Editing a minibinder against a TraE/TraK family protein

A tryptophan sits beside a tyrosine on one helix of the target, a TraE/TraK family type IV conjugative transfer system protein from Enterobacteriaceae. The starting design, a 69-residue minibinder, meets this pair and the surrounding surface with two helices and an N-terminal loop. All structures and effects described here are computed, and none has been confirmed by experiment.

Target sequence: TTPLTFNRPFISDSKGVDAPGLTQFAASFIYWRLNVTPENIDNNQKMILGFVPSDERDELKKALDIEAERIRKAGISTQFDTKEIRFMDDGSVQYSGVLKSSTTNGVIITPMKDQEKTYRLKLSYENGVINLHSFEELQPV

Starting binder: SRYEMTPERARNVAKRMTYLSKKYEKNEEPDPAELAALLGVSEEESREMLAESVGLKEPLRRARERAAQ

Each step edits the running best, initially the starting design, and is compared with it.

1. What does R66E do in the binder's third helix? Arg66 hydrogen-bonds to the target's Val52 backbone and Asn131, and lies near the like charge of target Arg57. The edit is predicted to be deleterious. No reliable binding pose emerges, although an acid might seem a natural partner for Arg57. One possibility is that negative charge sits poorly near the target's backbone oxygens.

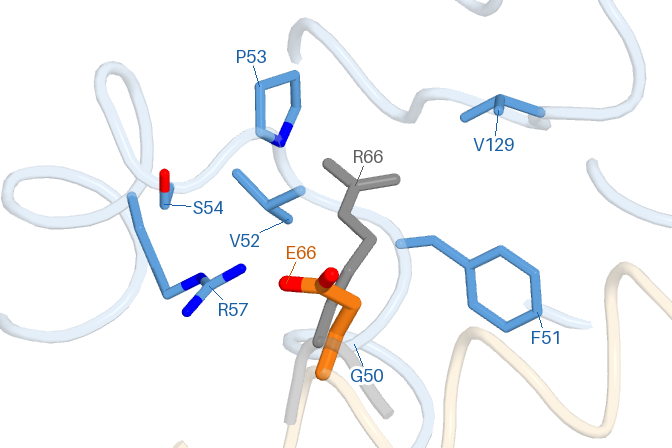
R66E near target Val52 and Arg57, with the old side chain gray, the new one orange and target residues blue. Throughout, dashed lines are the polar contacts of just the one model drawn; a bond that most other predictions lack is treated as absent in the text.

2. How does R16F fare in the first helix, where Arg16 hydrogen-bonds to target Gln24? It is expected to hurt. The binder shifts, Phe16 settles against target Phe6, and other contacts form near the target's N-terminus, while binder Pro59 leaves target Ile130. The ring may favor a different placement at the expense of the original fit.

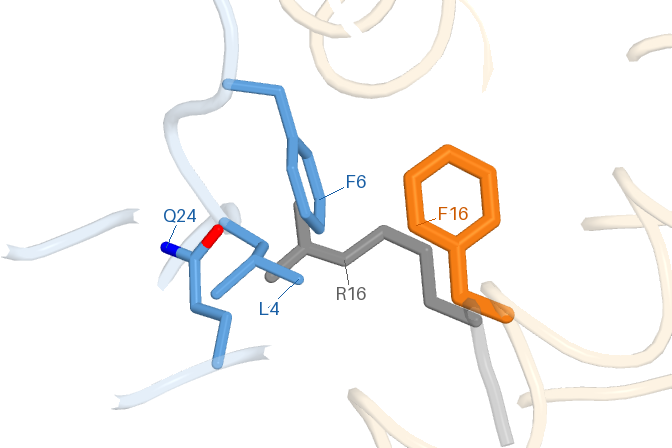
R16F with target Leu4, Phe6 and Gln24.

3. What follows from L56M, at a third-helix leucine that rests on target Phe25? The result is a predicted gain, and this design becomes the running best. Met56 keeps Phe25 and also reaches target Gly21. A longer, flexible side chain probably fills the space that glycine leaves open.

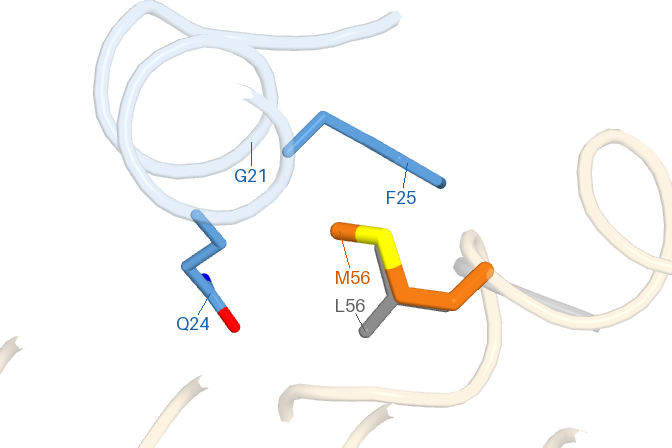
L56M with target Gly21, Gln24 and Phe25.

4. What is the effect of M5A in the binder's loop? Met5 lies against target Thr23, Gln24 and Ile85. The edit is predicted to weaken binding greatly. Ala5 holds no stable contact, the pose moves, and losses include the salt bridge from binder Glu25 to target Lys46. Methionine appears to anchor the loop across a gap that a methyl group cannot span.

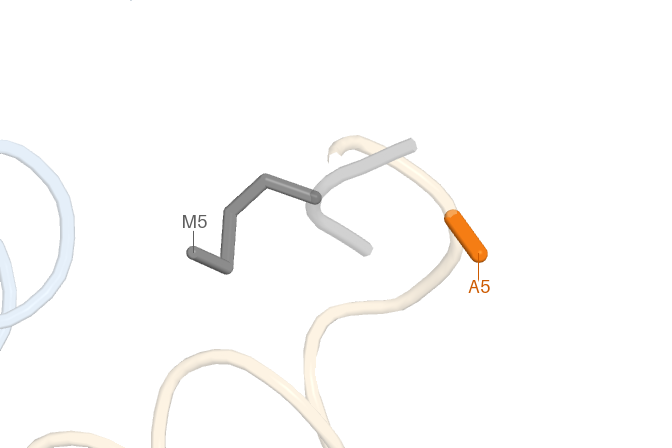
M5A, with the old binder laid onto the new pose and no target residue near enough to draw.

5. How do Y3W, M5L and R66K behave together? Binder Tyr3 touches target Pro20, Met5 holds its patch around Ile85, and Arg66 bonds to the target's Gly50 and Val52 backbone and to Asn131. A large loss is predicted. The complex has no trustworthy pose, so there are no new contacts to read, and no single edit can be blamed.

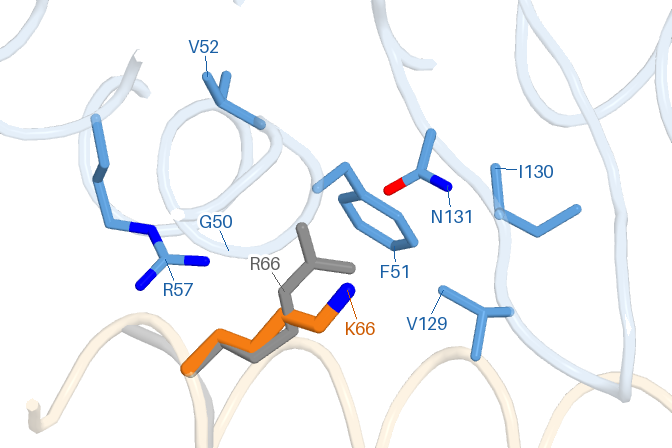
R66K with target Gly50, Val52, Arg57 and Asn131.

6. What about Y3I alone, which replaces the loop tyrosine lying on target Pro20? This is predicted to be deleterious. Ile3 finds no lasting partner, and the salt bridge to target Lys46 disappears. Aromatic rings stack well on proline, and a shorter, branched side chain may be unable to do the same job.

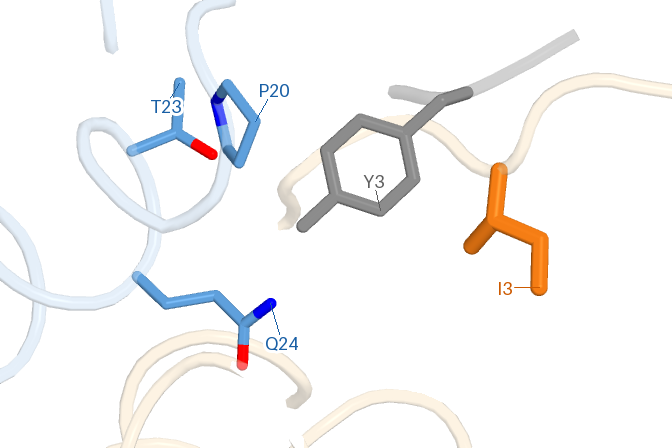
Y3I with target Pro20, Thr23 and Gln24.

7. What happens with A14G, where the first helix presents an alanine to target Tyr31? The edit is expected to help and is carried forward. Gly14 only grazes target Ser28, Tyr31 and Trp32, but binder Val13 now reaches target Ala27, and binder Lys15 lies on Tyr31. Glycine usually costs helix stability, yet removing the methyl group may let the two helices nestle closer.

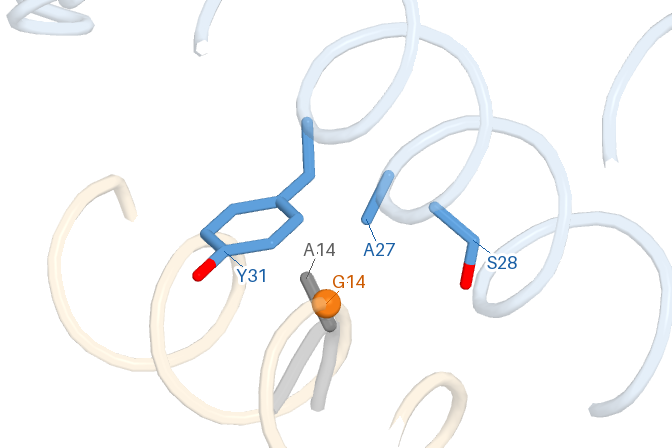
A14G with target Ala27, Ser28 and Tyr31.

8. How does the third helix take E52K, P59R and L60V? Binder Glu52 brushes target Gln24, Pro59 contacts Phe25 and Ile130, and Leu60 also leans on Phe25. The combination is predicted to weaken binding sharply. Lys52 skims target Phe10, Arg59 keeps only Phe25, and Val60 slips off that ring to brush Met47. Binder Arg66 also loses its bond to target Val52. Poorer coverage of this hydrophobic patch is a plausible cause, though the edits cannot be separated.

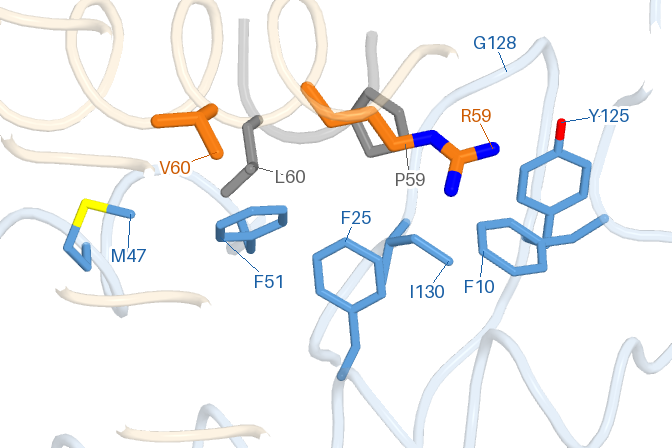
P59R and L60V with target Phe25, Met47 and Ile130.

9. What does L60I change, given that Leu60 sits against target Phe25? It brings a predicted loss. Ile60 still touches Phe25, and binder Arg64 gains target Met47, but the salt bridge to target Lys46 goes. Branching closer to the backbone may disturb the fit, although the contacts offer no clear explanation.

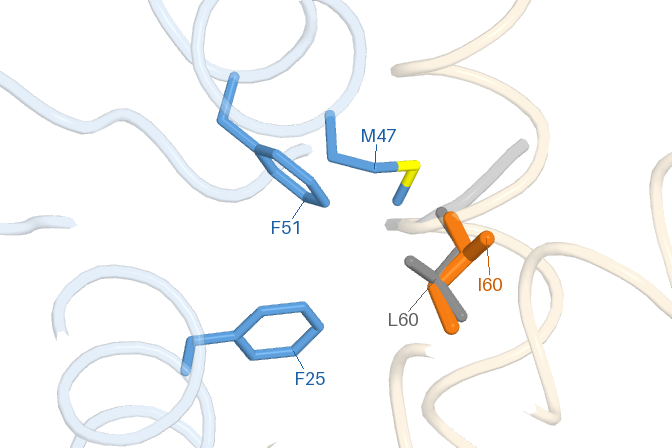
L60I with target Phe25, Met47 and Phe51.

10. What comes of E4P, at a loop glutamate with no regular partner on the target? The edit is predicted to be neutral and is not kept. Pro4 makes no lasting contact either, which suggests that this side chain matters little to the interface.

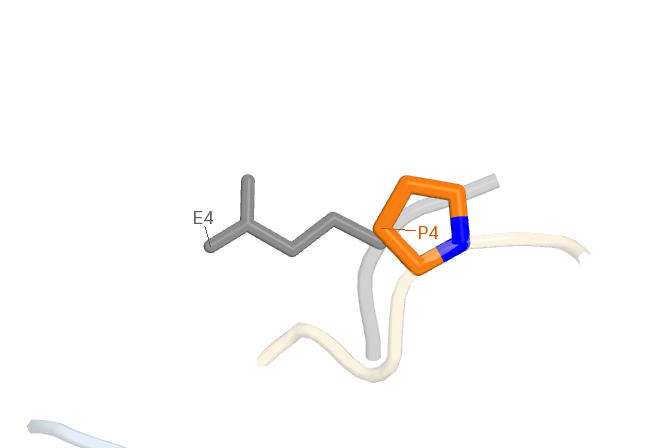
E4P, with no target residue close enough to be drawn.

11. How does R66L compare with the arginine, which bonds to target Gly50, Val52 and Asn131 beside Arg57? Little change is expected, and the running best stands. Leu66 only grazes Gly50 and Arg57. Binder Ala67 gains contact with target Lys46, while the salt bridge to that lysine is lost. Relief from repulsion by Arg57 may offset the missing hydrogen bonds, which appear dispensable.

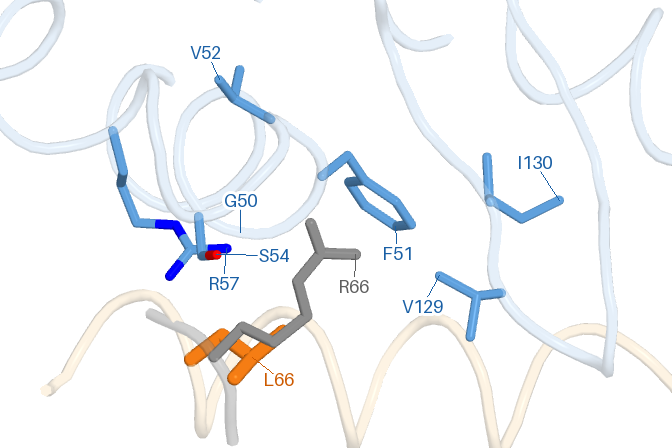
R66L with target Gly50, Val52 and Arg57.

12. What do E4P, R11K and R16M do as a set? Binder Glu4 has no stable contact, Arg11 brushes target Tyr31 and Asp81, and Arg16 hydrogen-bonds to target Gln24. The set is predicted to strengthen binding, and all three edits join the running best. Pro4 remains free, Lys11 skims Tyr31, and Met16 lightly touches Gln24. These sparse contacts do not explain the gain. E4P was neutral alone, but neither first-helix edit is tested separately.

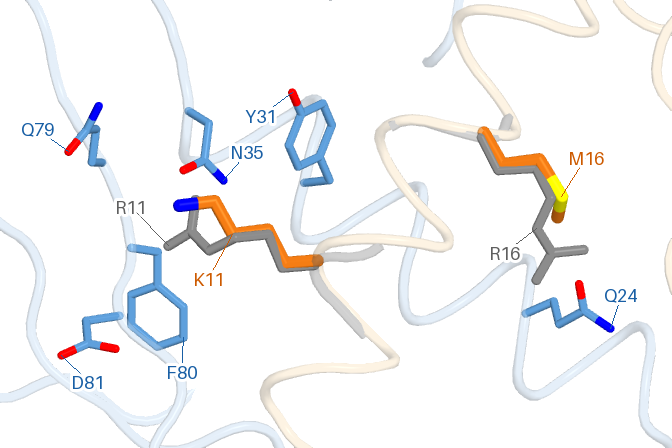
R11K and R16M with target Gln24, Tyr31 and Asp81.

13. Where do G14P, M56F and R66K lead? Binder Gly14 lies just off target Ser28, Tyr31 and Trp32, Met56 covers Gly21, Gln24 and Phe25, and Arg66 bonds to Val52 and Asn131. Together the edits are expected to hurt. Pro14 presses on Ser28 and Tyr31, Phe56 adds target Val17, and Lys66 rests against Arg57 without the hydrogen bonds. Binder Pro7 leaves target Thr82 and Lys83, and Val13 leaves target Ala27. Proline could distort the helix, and lysine keeps the repulsion, but neither effect is isolated.

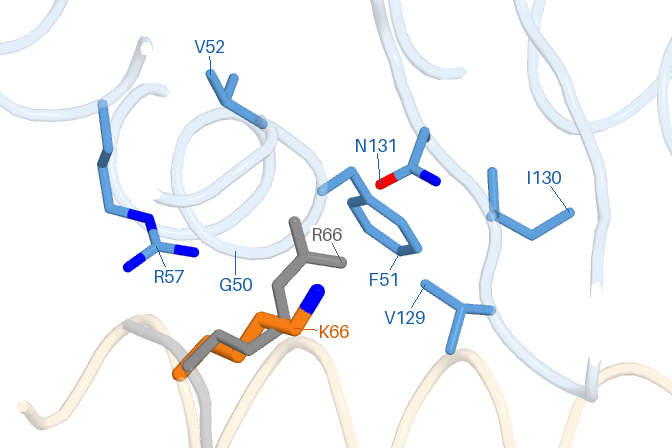
R66K with target Val52, Arg57 and Asn131.

14. What is the result of A63E, at a third-helix alanine set against target Gly50 and Phe51? It is predicted to be strongly deleterious. Glu63 keeps Gly50 but loses Phe51, and binder Met56 comes away from target Gly21. This snug, nonpolar spot probably has neither room for glutamate nor a way to satisfy its charge.

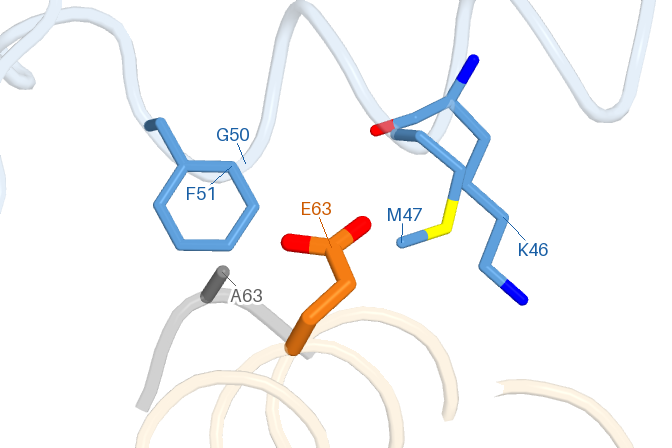
A63E with target Lys46, Met47, Gly50 and Phe51.

15. How does A67T play out one turn farther along, where Ala67 just reaches target Lys46 and Gly50? The predicted effect is neutral, so alanine stays. Thr67 makes firmer contact with target Lys46 and meets Leu49. Extra contact at the rim seems to be worth little.

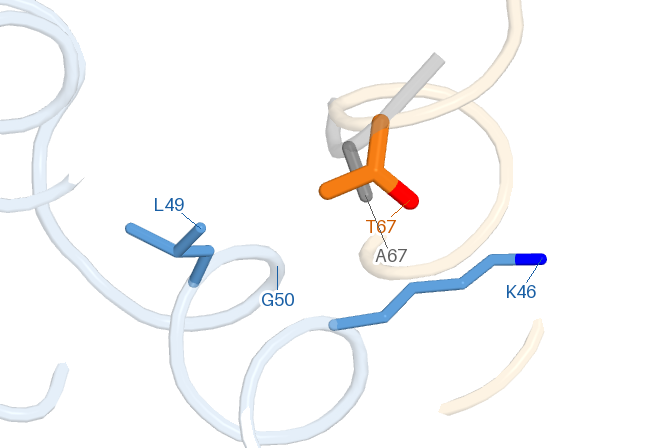
A67T with target Lys46, Leu49 and Gly50.

16. What does R66Y make of the arginine's place, with its bonds to target Val52 and Asn131? A loss is predicted. Tyr66 lies against target Arg57 and forms neither bond. Leucine gave up those bonds without a predicted penalty, so the bulky, rigid ring is the likelier difficulty.

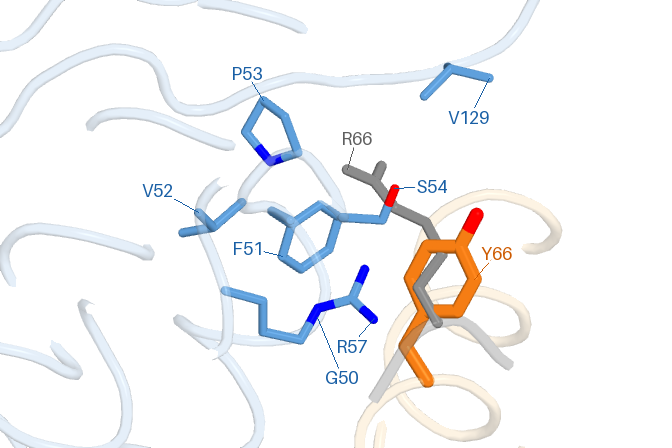
R66Y with target Val52, Ser54 and Arg57.

17. How do V13L, G14A and A63E act in combination? Binder Val13 touches target Gln24 and Ala27, Gly14 sits near Ser28, Tyr31 and Trp32, and Ala63 meets Gly50 and Phe51. Binding is predicted to weaken severely. No dependable pose is found. A63E was very costly alone and G14A reverses an earlier gain, so little can be learned about Leu13.

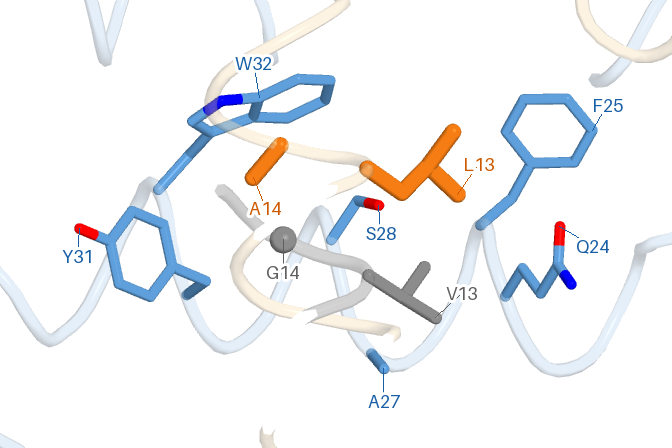
V13L and G14A with target Gln24, Ala27, Ser28 and Tyr31.

18. What follows from V13S, G14M and T18Q in the first helix? Binder Val13 rests on target Gln24 and Ala27, Gly14 faces the surface around Tyr31, and Thr18 hydrogen-bonds to Trp32. The outcome is a large predicted loss. The pose shifts, Ser13 makes only glancing contacts, Met14 lies on Tyr31, and Gln18 has no stable partner. Binder Lys15 and Ser21 lose target Tyr31 and Met47, respectively. Methionine may wedge the helices apart, though the other edits could matter as much.

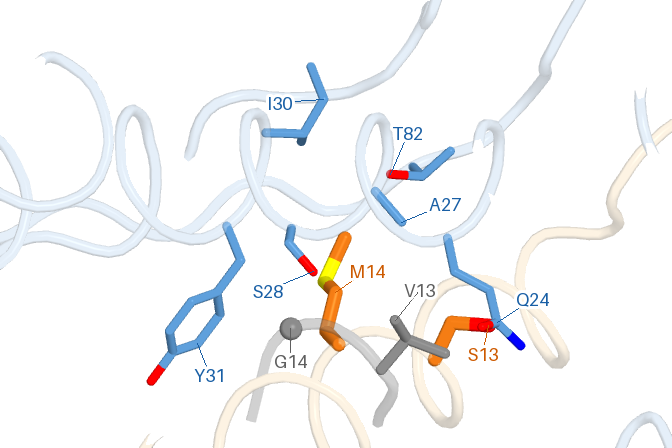
G14M and V13S with target Gln24, Ala27, Ser28 and Tyr31.

The overall best is the design from step 12, carrying E4P, R11K, A14G, R16M and L56M. It is predicted to bind far better than the starting design, and its interface is modelled with confidence.

Final binder: SRYPMTPERAKNVGKMMTYLSKKYEKNEEPDPAELAALLGVSEEESREMLAESVGMKEPLRRARERAAQ

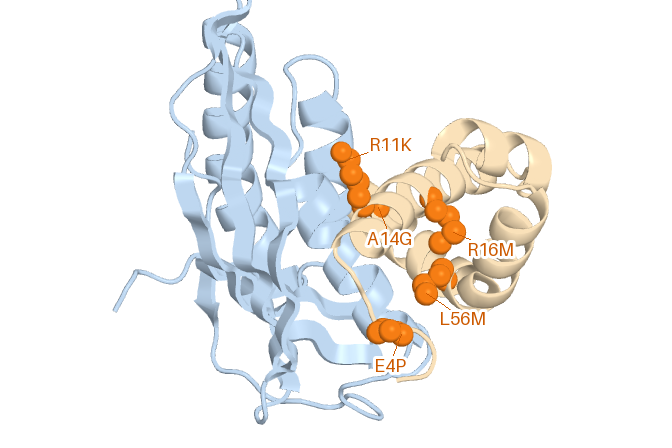
The whole final complex, with the target pale blue, the binder pale orange and side chains that differ from the start as orange spheres.

The predictions favor nonpolar cover for target Phe25, supplied by binder Met17, Met56, Pro59 and Leu60, with methionine preferred to leucine at 56 and leucine to isoleucine at 60. They favor very small residues where the target comes close: glycine at binder position 14, near target Tyr31, and alanine at 63, against target Gly50 and Phe51. In the binder's loop, the long Met5 reaches toward target Ile85, and tyrosine is preferred to isoleucine at 3.

Polar contacts in the final model include binder Thr18 with target Trp32 and binder Glu25 with target Lys46, though neither is tested alone. Binder position 66 accepts arginine or leucine, while 4 and 67 tolerate the replacements tried. The predictions argue against shrinking Met5, placing glutamate at 63 or 66, and introducing phenylalanine at 16 or tyrosine at 66.